The site on this target, an HTH arsR-type domain-containing protein from Ktedonospora formicarum, poses a problem of mixed chemistry. A tryptophan, a proline and an isoleucine lie among arginines and other polar residues on a mostly helical surface. Covering nonpolar groups is generally favorable, while stripping water from charged groups has a cost, and a binder here meets both at close quarters.

The target sequence: MDRAARQLKALADPVRLHLLQILAQVHGTLCVSEVVKRCTLTQPTISWHLRILREVGLVGVTKQGRYAYYHVKAETLAQVRHQLLLLEQETQRVLENPS

The starting design, a minibinder of 81 residues: GEEEEEEEELLPLNDDEMYETFFDLLEERMEREGISEEIGESYAQAFEGFSKNLPKDITKAELKKVVQPFLDLQSELRKLQ

Predicted complex (target, then binder):
């Protein structure tokens, strides 16, 4: 629950959702300077939000040479979705079986 | 080893490495002082302007020496607002 709450909090930001979409649409990984070319955000803003996403496991990073390259961790998104699905299923179960 | 770590501290940073170093220090400060995510982002935006006055060949060691006073200043300015 605490981990899921931190992940949901990280997703609840329009800039971070935009960055996830940018990363999800490319084949492979991007460094920050490549992300800058795909949006109107500045490098420090992008770097800041990517670190927040990395801290909760929503993006992964691989260093290649002197640059860090980022990608979306689909398995983490699936874990968040699963937690929401569990809540939905429990709610439906209660509604279908009133006492 | 230790010798390799000191050599890396003395190498000129590229922009990615400069921001990575800055954000390592910013995150440490934010955790220690309970600085919110929103305020941390504003410090990062202010750092972009500040960084334009830094030498292009600034080393990690040199950057560490200027980032802490920079963050101190940001905190003082925030208290006045």

All structures and effects on binding described here are computed predictions, not measurements. Each candidate makes one or more replacements in the current lead, the best binder design so far.

## Candidate 1: E48D

E48D, in the binder's third helix, leaves predicted binding about the same. Aspartate keeps the negative charge on a shorter side chain and still rests against target P44. Nearby target R66 trades its packing with binder E17 for packing with binder N14. The extra reach of glutamate seems unnecessary, and the starting design remains the current lead.

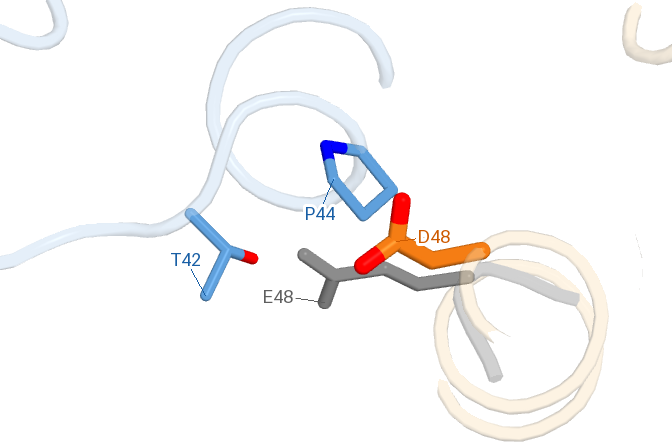
E48D beside target T42 and P44, with the old side chain gray, the new one orange and target residues blue. In every panel, a dashed line is a polar contact in that particular model; the discussion ignores those that don't recur across predictions.

## Candidate 2: D16I

D16I, in the second helix, is predicted to impair binding. The aspartate hydrogen-bonds to target Q43 and lies against target Y67, whereas the isoleucine variant cannot be placed reliably on the target. A bulkier, nonpolar side chain may fit this spot poorly, though no dependable structure confirms it. Aspartate stays.

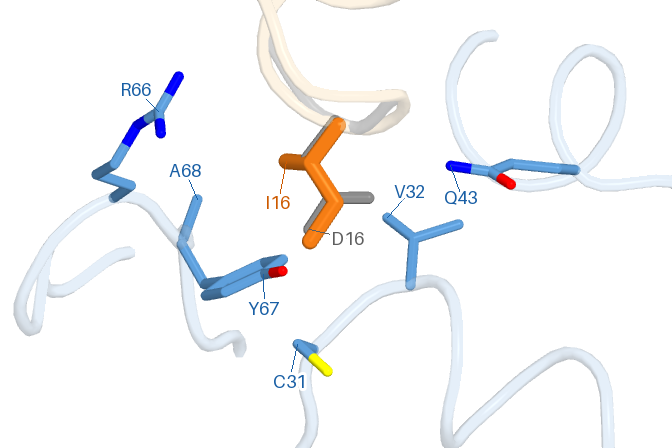
D16I laid onto the earlier design's pose, near target Q43, R66, Y67 and A68.

## Candidate 3: D15T and K56A

With D15T in the second helix and K56A in a loop, the design scores level with the current lead. Residue 15 only grazes target Q43 in either form, and residue 56 has no lasting target contact, which probably explains why their charges are dispensable. Binder E27 stops packing against target R51. Neither replacement is kept.

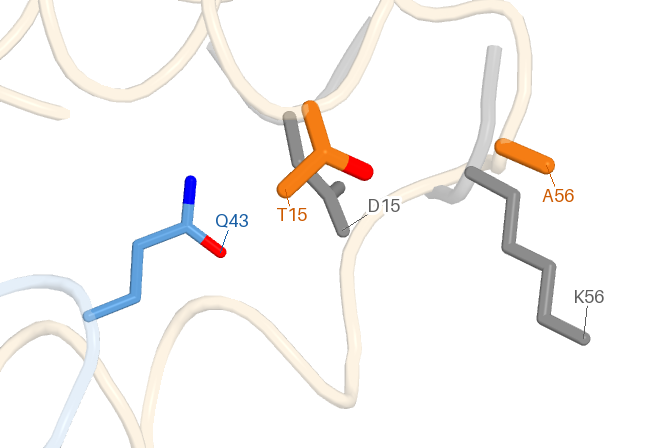
D15T and K56A, shown with target Q43.

## Candidate 4: L10N and E48H

Pairing L10N in the first helix with E48H makes no appreciable difference to predicted binding. Residue 10 has no steady partner before or after, and histidine takes over the contact with target P44. That contact apparently needs no negative charge, as one would expect beside an uncharged proline ring. The current lead is unchanged.

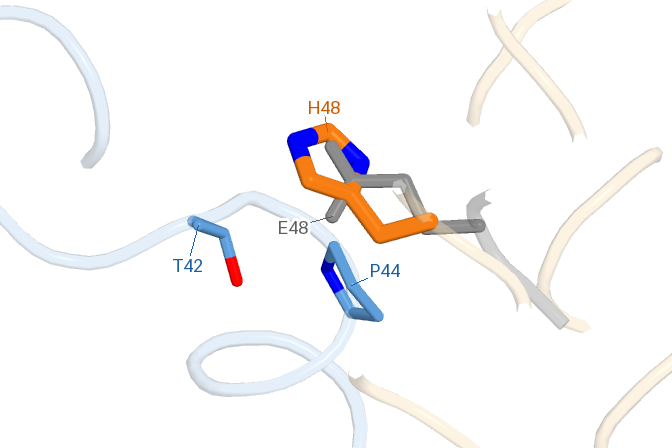
E48H next to target T42 and P44.

## Candidate 5: F23W and E48L

The candidate carrying F23W and E48L is predicted to bind more weakly and is dropped. In the current lead, F23 on the second helix nestles against target S47, W48 and R51, while E48 meets target P44. The variant has no trustworthy bound arrangement. Tryptophan may be too large for the phenylalanine's space, but the leucine could also be responsible.

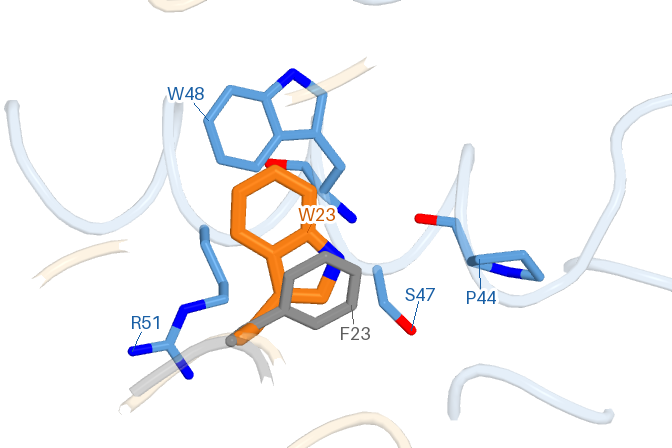
F23W laid onto the earlier design's pose, among target P44, S47, W48 and R51.

## Candidate 6: E27F

E27F, in the second helix, is predicted to bind far more tightly. The glutamate forms a salt bridge with target R51 but also sits near the like charge of target E55. Phenylalanine lies against both of these and reaches target W48 and I52 as well. The likely benefit is twofold: a repulsion disappears, and a broad ring covers nonpolar surface.

Elsewhere, binder E8 gains a salt bridge to target K63. Binder E20 loses its bridge to target R51, and binder D16 and E41 lose their hydrogen bonds to target Q43 and H49, respectively. Despite these polar losses, the E27F design becomes the current lead.

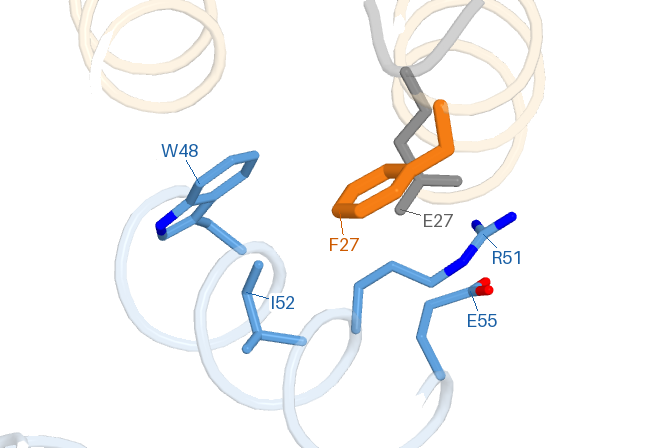
E27F with target W48, R51, I52 and E55.

## Candidate 7: M30L

The modelled interface deteriorates with M30L, further along the second helix. Both side chains touch target W48. Binder E41 regains its hydrogen bond to target H49, while binder E8 loses its bridge to target K63. These contacts do not clearly explain the decline, although flexible methionine may settle better here than branched leucine. Methionine is retained.

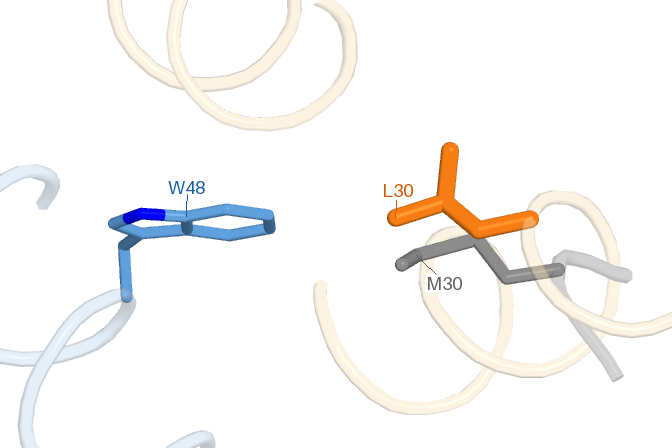
M30L beside target W48.

## Candidate 8: D16Q

D16Q scores below the current lead and is set aside. At this stage the aspartate touches target Y67 and hydrogen-bonds to the backbone of target A68. Glutamine keeps that bond but leans on target V32 and A68 in place of Y67. Together with the isoleucine result, this suggests that side chains larger than aspartate are awkward here, even polar ones.

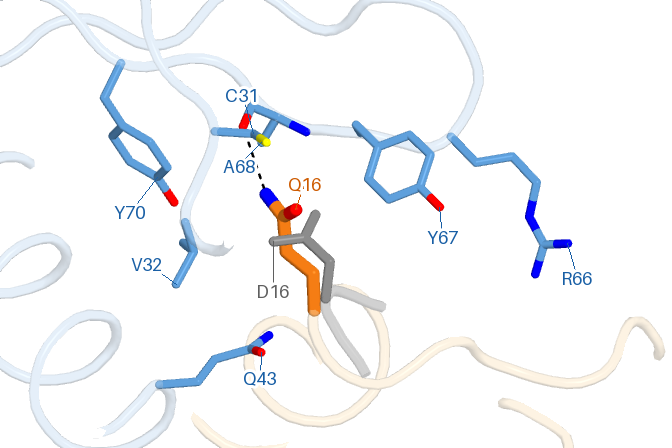
D16Q near target V32, Q43, Y67 and A68.

## Candidate 9: E17Q and F27G

E17Q and F27G, both in the second helix, are together predicted to impair binding severely, and no reliable complex emerges. Glutamine cannot maintain the salt bridge from binder E17 to target R66. Glycine removes the ring that covers target W48, R51, I52 and E55, and it also tends to destabilize helices. Either loss could contribute, and both replacements are discarded.

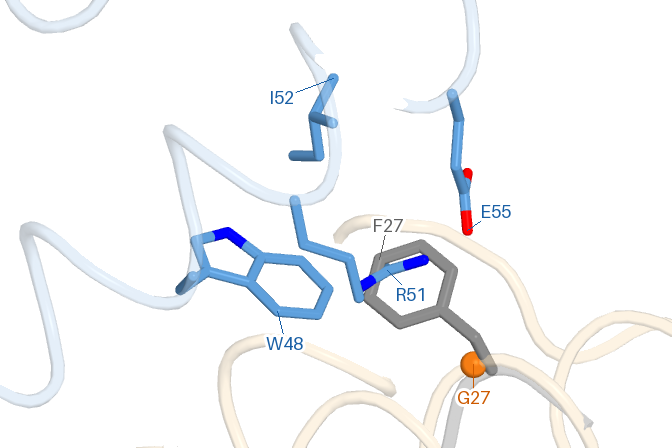
F27G, shown with target W48, R51, I52 and E55.

## Candidate 10: A44L

A44L, in the third helix, is predicted to improve binding. Alanine already touches target W48, and the larger leucine plausibly covers more of its indole ring. Binder E20 also recovers its salt bridge to target R51, although binder E37 approaches the like charge of target D13 and binder D16 loses its bond to the backbone of target A68. Leucine joins F27 in the current lead.

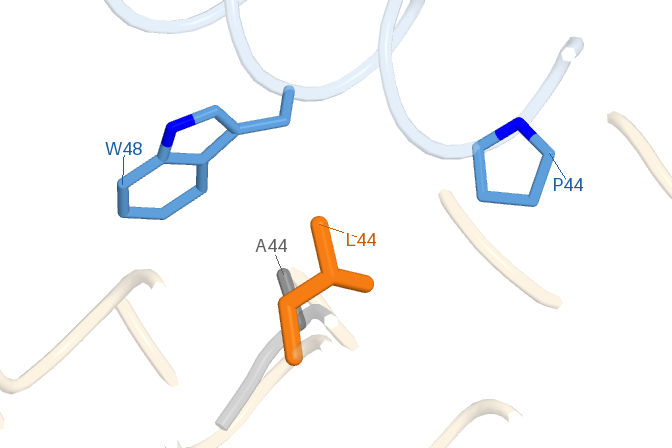
A44L beside target P44 and W48.

## Candidate 11: D16T

Predicted binding holds steady with D16T. The aspartate now only brushes target Q43 and Y67, while threonine hydrogen-bonds to Q43. Meanwhile, binder E20 loses its bridge to target R54, and binder L26 loses contact with target W48. A compact neutral residue seems acceptable here, but it brings no net gain and is not adopted.

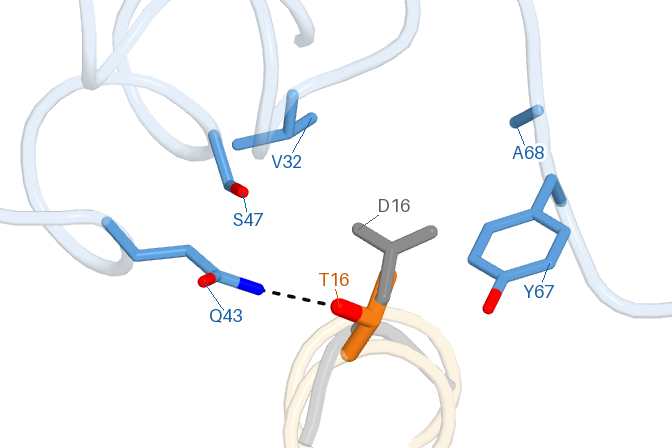
D16T among target V32, Q43, S47, Y67 and A68.

## Candidate 12: E41K

E41K reverses a charge in the third helix and scores about the same as the current lead. Lysine lies against target W48 just as glutamate does, though binder L26 loses its contact with that tryptophan. Position 41 probably meets the ring through its methylene groups, making the terminal charge unimportant. Glutamate stays.

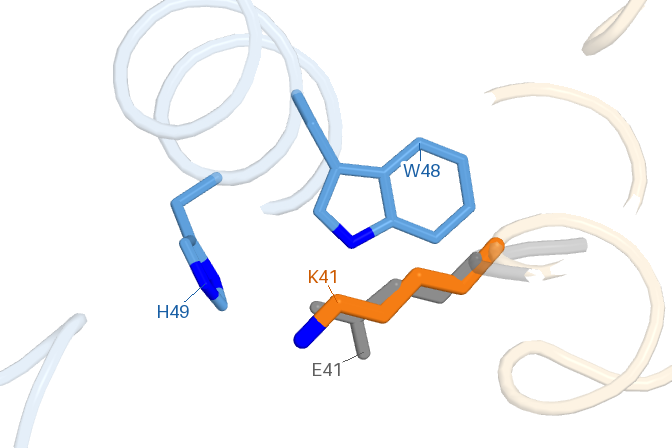
E41K next to target W48 and H49.

## Candidate 13: Y19H and L44F

With Y19H in the second helix and L44F in the third, the modelled interface improves. Histidine preserves the tyrosine's contact with target P44. Phenylalanine keeps the leucine's contact with target W48 and extends to target P44. An aromatic face suits both of those rings, so this is a plausible source of the gain, but neither replacement is tested alone. Both enter the current lead.

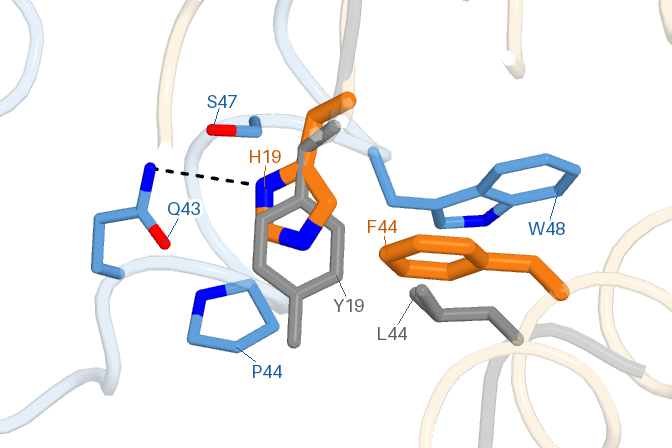
L44F and Y19H with target Q43, P44, S47 and W48.

## Candidate 14: F27L

The F27L candidate is predicted to bind far more weakly. Leucine still meets target W48, R51 and E55 but no longer reaches target I52. Binder H19 also loses contact with target P44, while binder N14 gains a hydrogen bond to the backbone of target R66. Nonpolar character alone appears insufficient at position 27, where the reach and flat shape of the ring probably matter. Phenylalanine is retained.

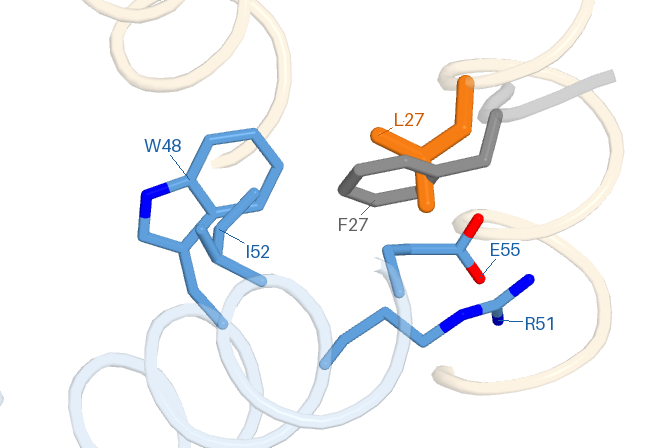
F27L among target W48, R51, I52 and E55.

## Candidate 15: F23E and E41I

Combining F23E with E41I scores far below the current lead, and the binder's placement becomes uncertain. F23E puts a charge where a ring meets target S47, W48 and R51, and burying that carboxylate would probably be costly even near an arginine. E41I introduces a branched side chain beside target W48 and may add to the damage. Neither is carried forward.

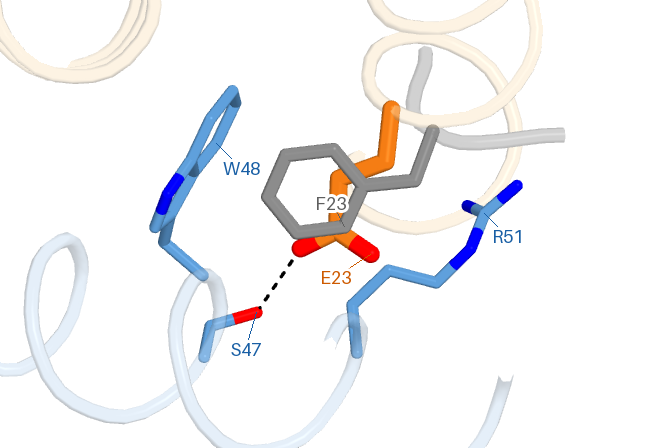
F23E, shown with target S47, W48 and R51.

## Candidate 16: D16G and D24N

D16G and D24N remove two negative charges from the second helix and leave the modelled interface about as favorable as before. Glycine gives up the hydrogen bond that D16 makes to target Q43 in the current lead. Asparagine converts the salt bridge with target R51 into a hydrogen bond. Neither aspartate appears essential, but with no gain, both are kept as they were.

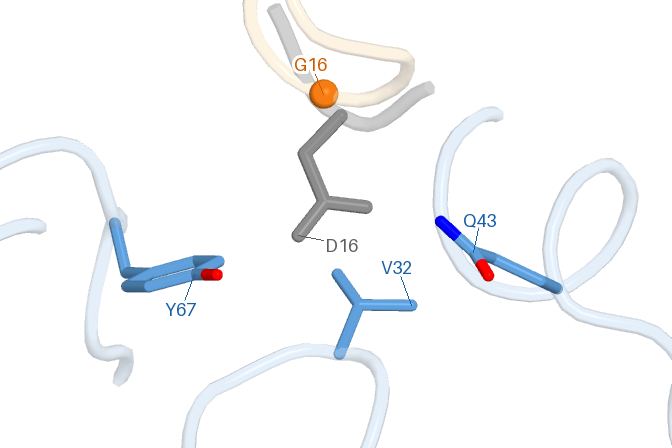
D16G near target V32, Q43 and Y67.

## Candidate 17: P12W and E20Y

P12W in a loop and E20Y in the second helix are predicted to impair binding. Residue 12 keeps its hydrogen bond to target R66, which uses the binder's backbone. Tyrosine at position 20 exchanges salt bridges with target R51 and R54 for contact with target A68. Lost charge pairing is a reasonable explanation, though an effect of tryptophan on the loop cannot be excluded. The pair is rejected.

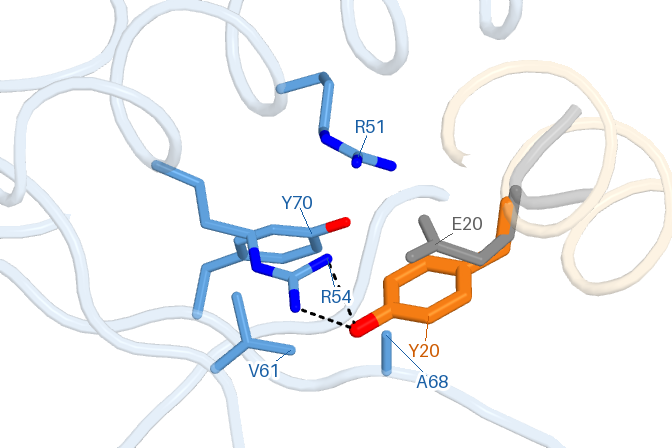
E20Y with target R51, R54, V61, A68 and Y70.

## Candidate 18: E41D

E41D has essentially no effect on predicted binding. The shorter acid still touches target W48, while binder E17 ceases to pack against target R66. Like lysine, aspartate suggests that position 41 accepts some variation in length, and the current lead stands.

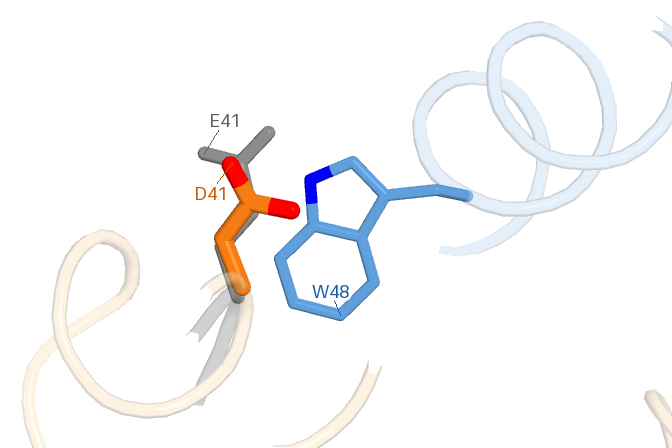
E41D beside target W48.

## What the target wants from a binder

The best design overall is candidate 13, which differs from the start by Y19H, E27F and A44F. It is predicted to bind far more tightly than the starting design, and its interface is modelled with confidence.

Its sequence: GEEEEEEEELLPLNDDEMHETFFDLLFERMEREGISEEIGESYFQAFEGFSKNLPKDITKAELKKVVQPFLDLQSELRKLQ

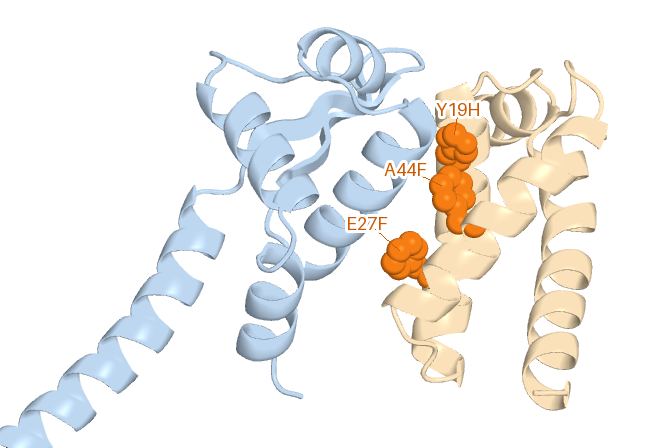
The whole final complex, with the target pale blue, the binder pale orange and the side chains that differ from the start as orange spheres.

The predictions favor an aromatic core around target W48, supplied by the binder's second and third helices. The clearest case is phenylalanine at binder position 27, which spans target W48, R51, I52 and E55. Binder position 44 favors a nonpolar side chain larger than alanine, with phenylalanine scoring best when accompanied by H19, both touching target P44. Binder F23 also belongs to this core and is best preserved, although it is only ever replaced alongside another residue. Methionine is preferred to leucine at position 30.

Around the core, the favored design pairs acids with the target's basic residues: binder E20 with R51 and R54, D24 with R51, E17 with R66, E8 with K63 and E37 with R16. Paired replacements tentatively support keeping E17 and E20, whereas a neutral hydrogen-bonding residue seems enough at position 24. Binder positions 41 and 48 accept several polar or charged side chains, and position 16 tolerates small ones.

The predictions argue against isoleucine or glutamine at binder position 16 and, most strongly, against giving up the ring at position 27, whether for a smaller nonpolar side chain or for an acid beside target E55.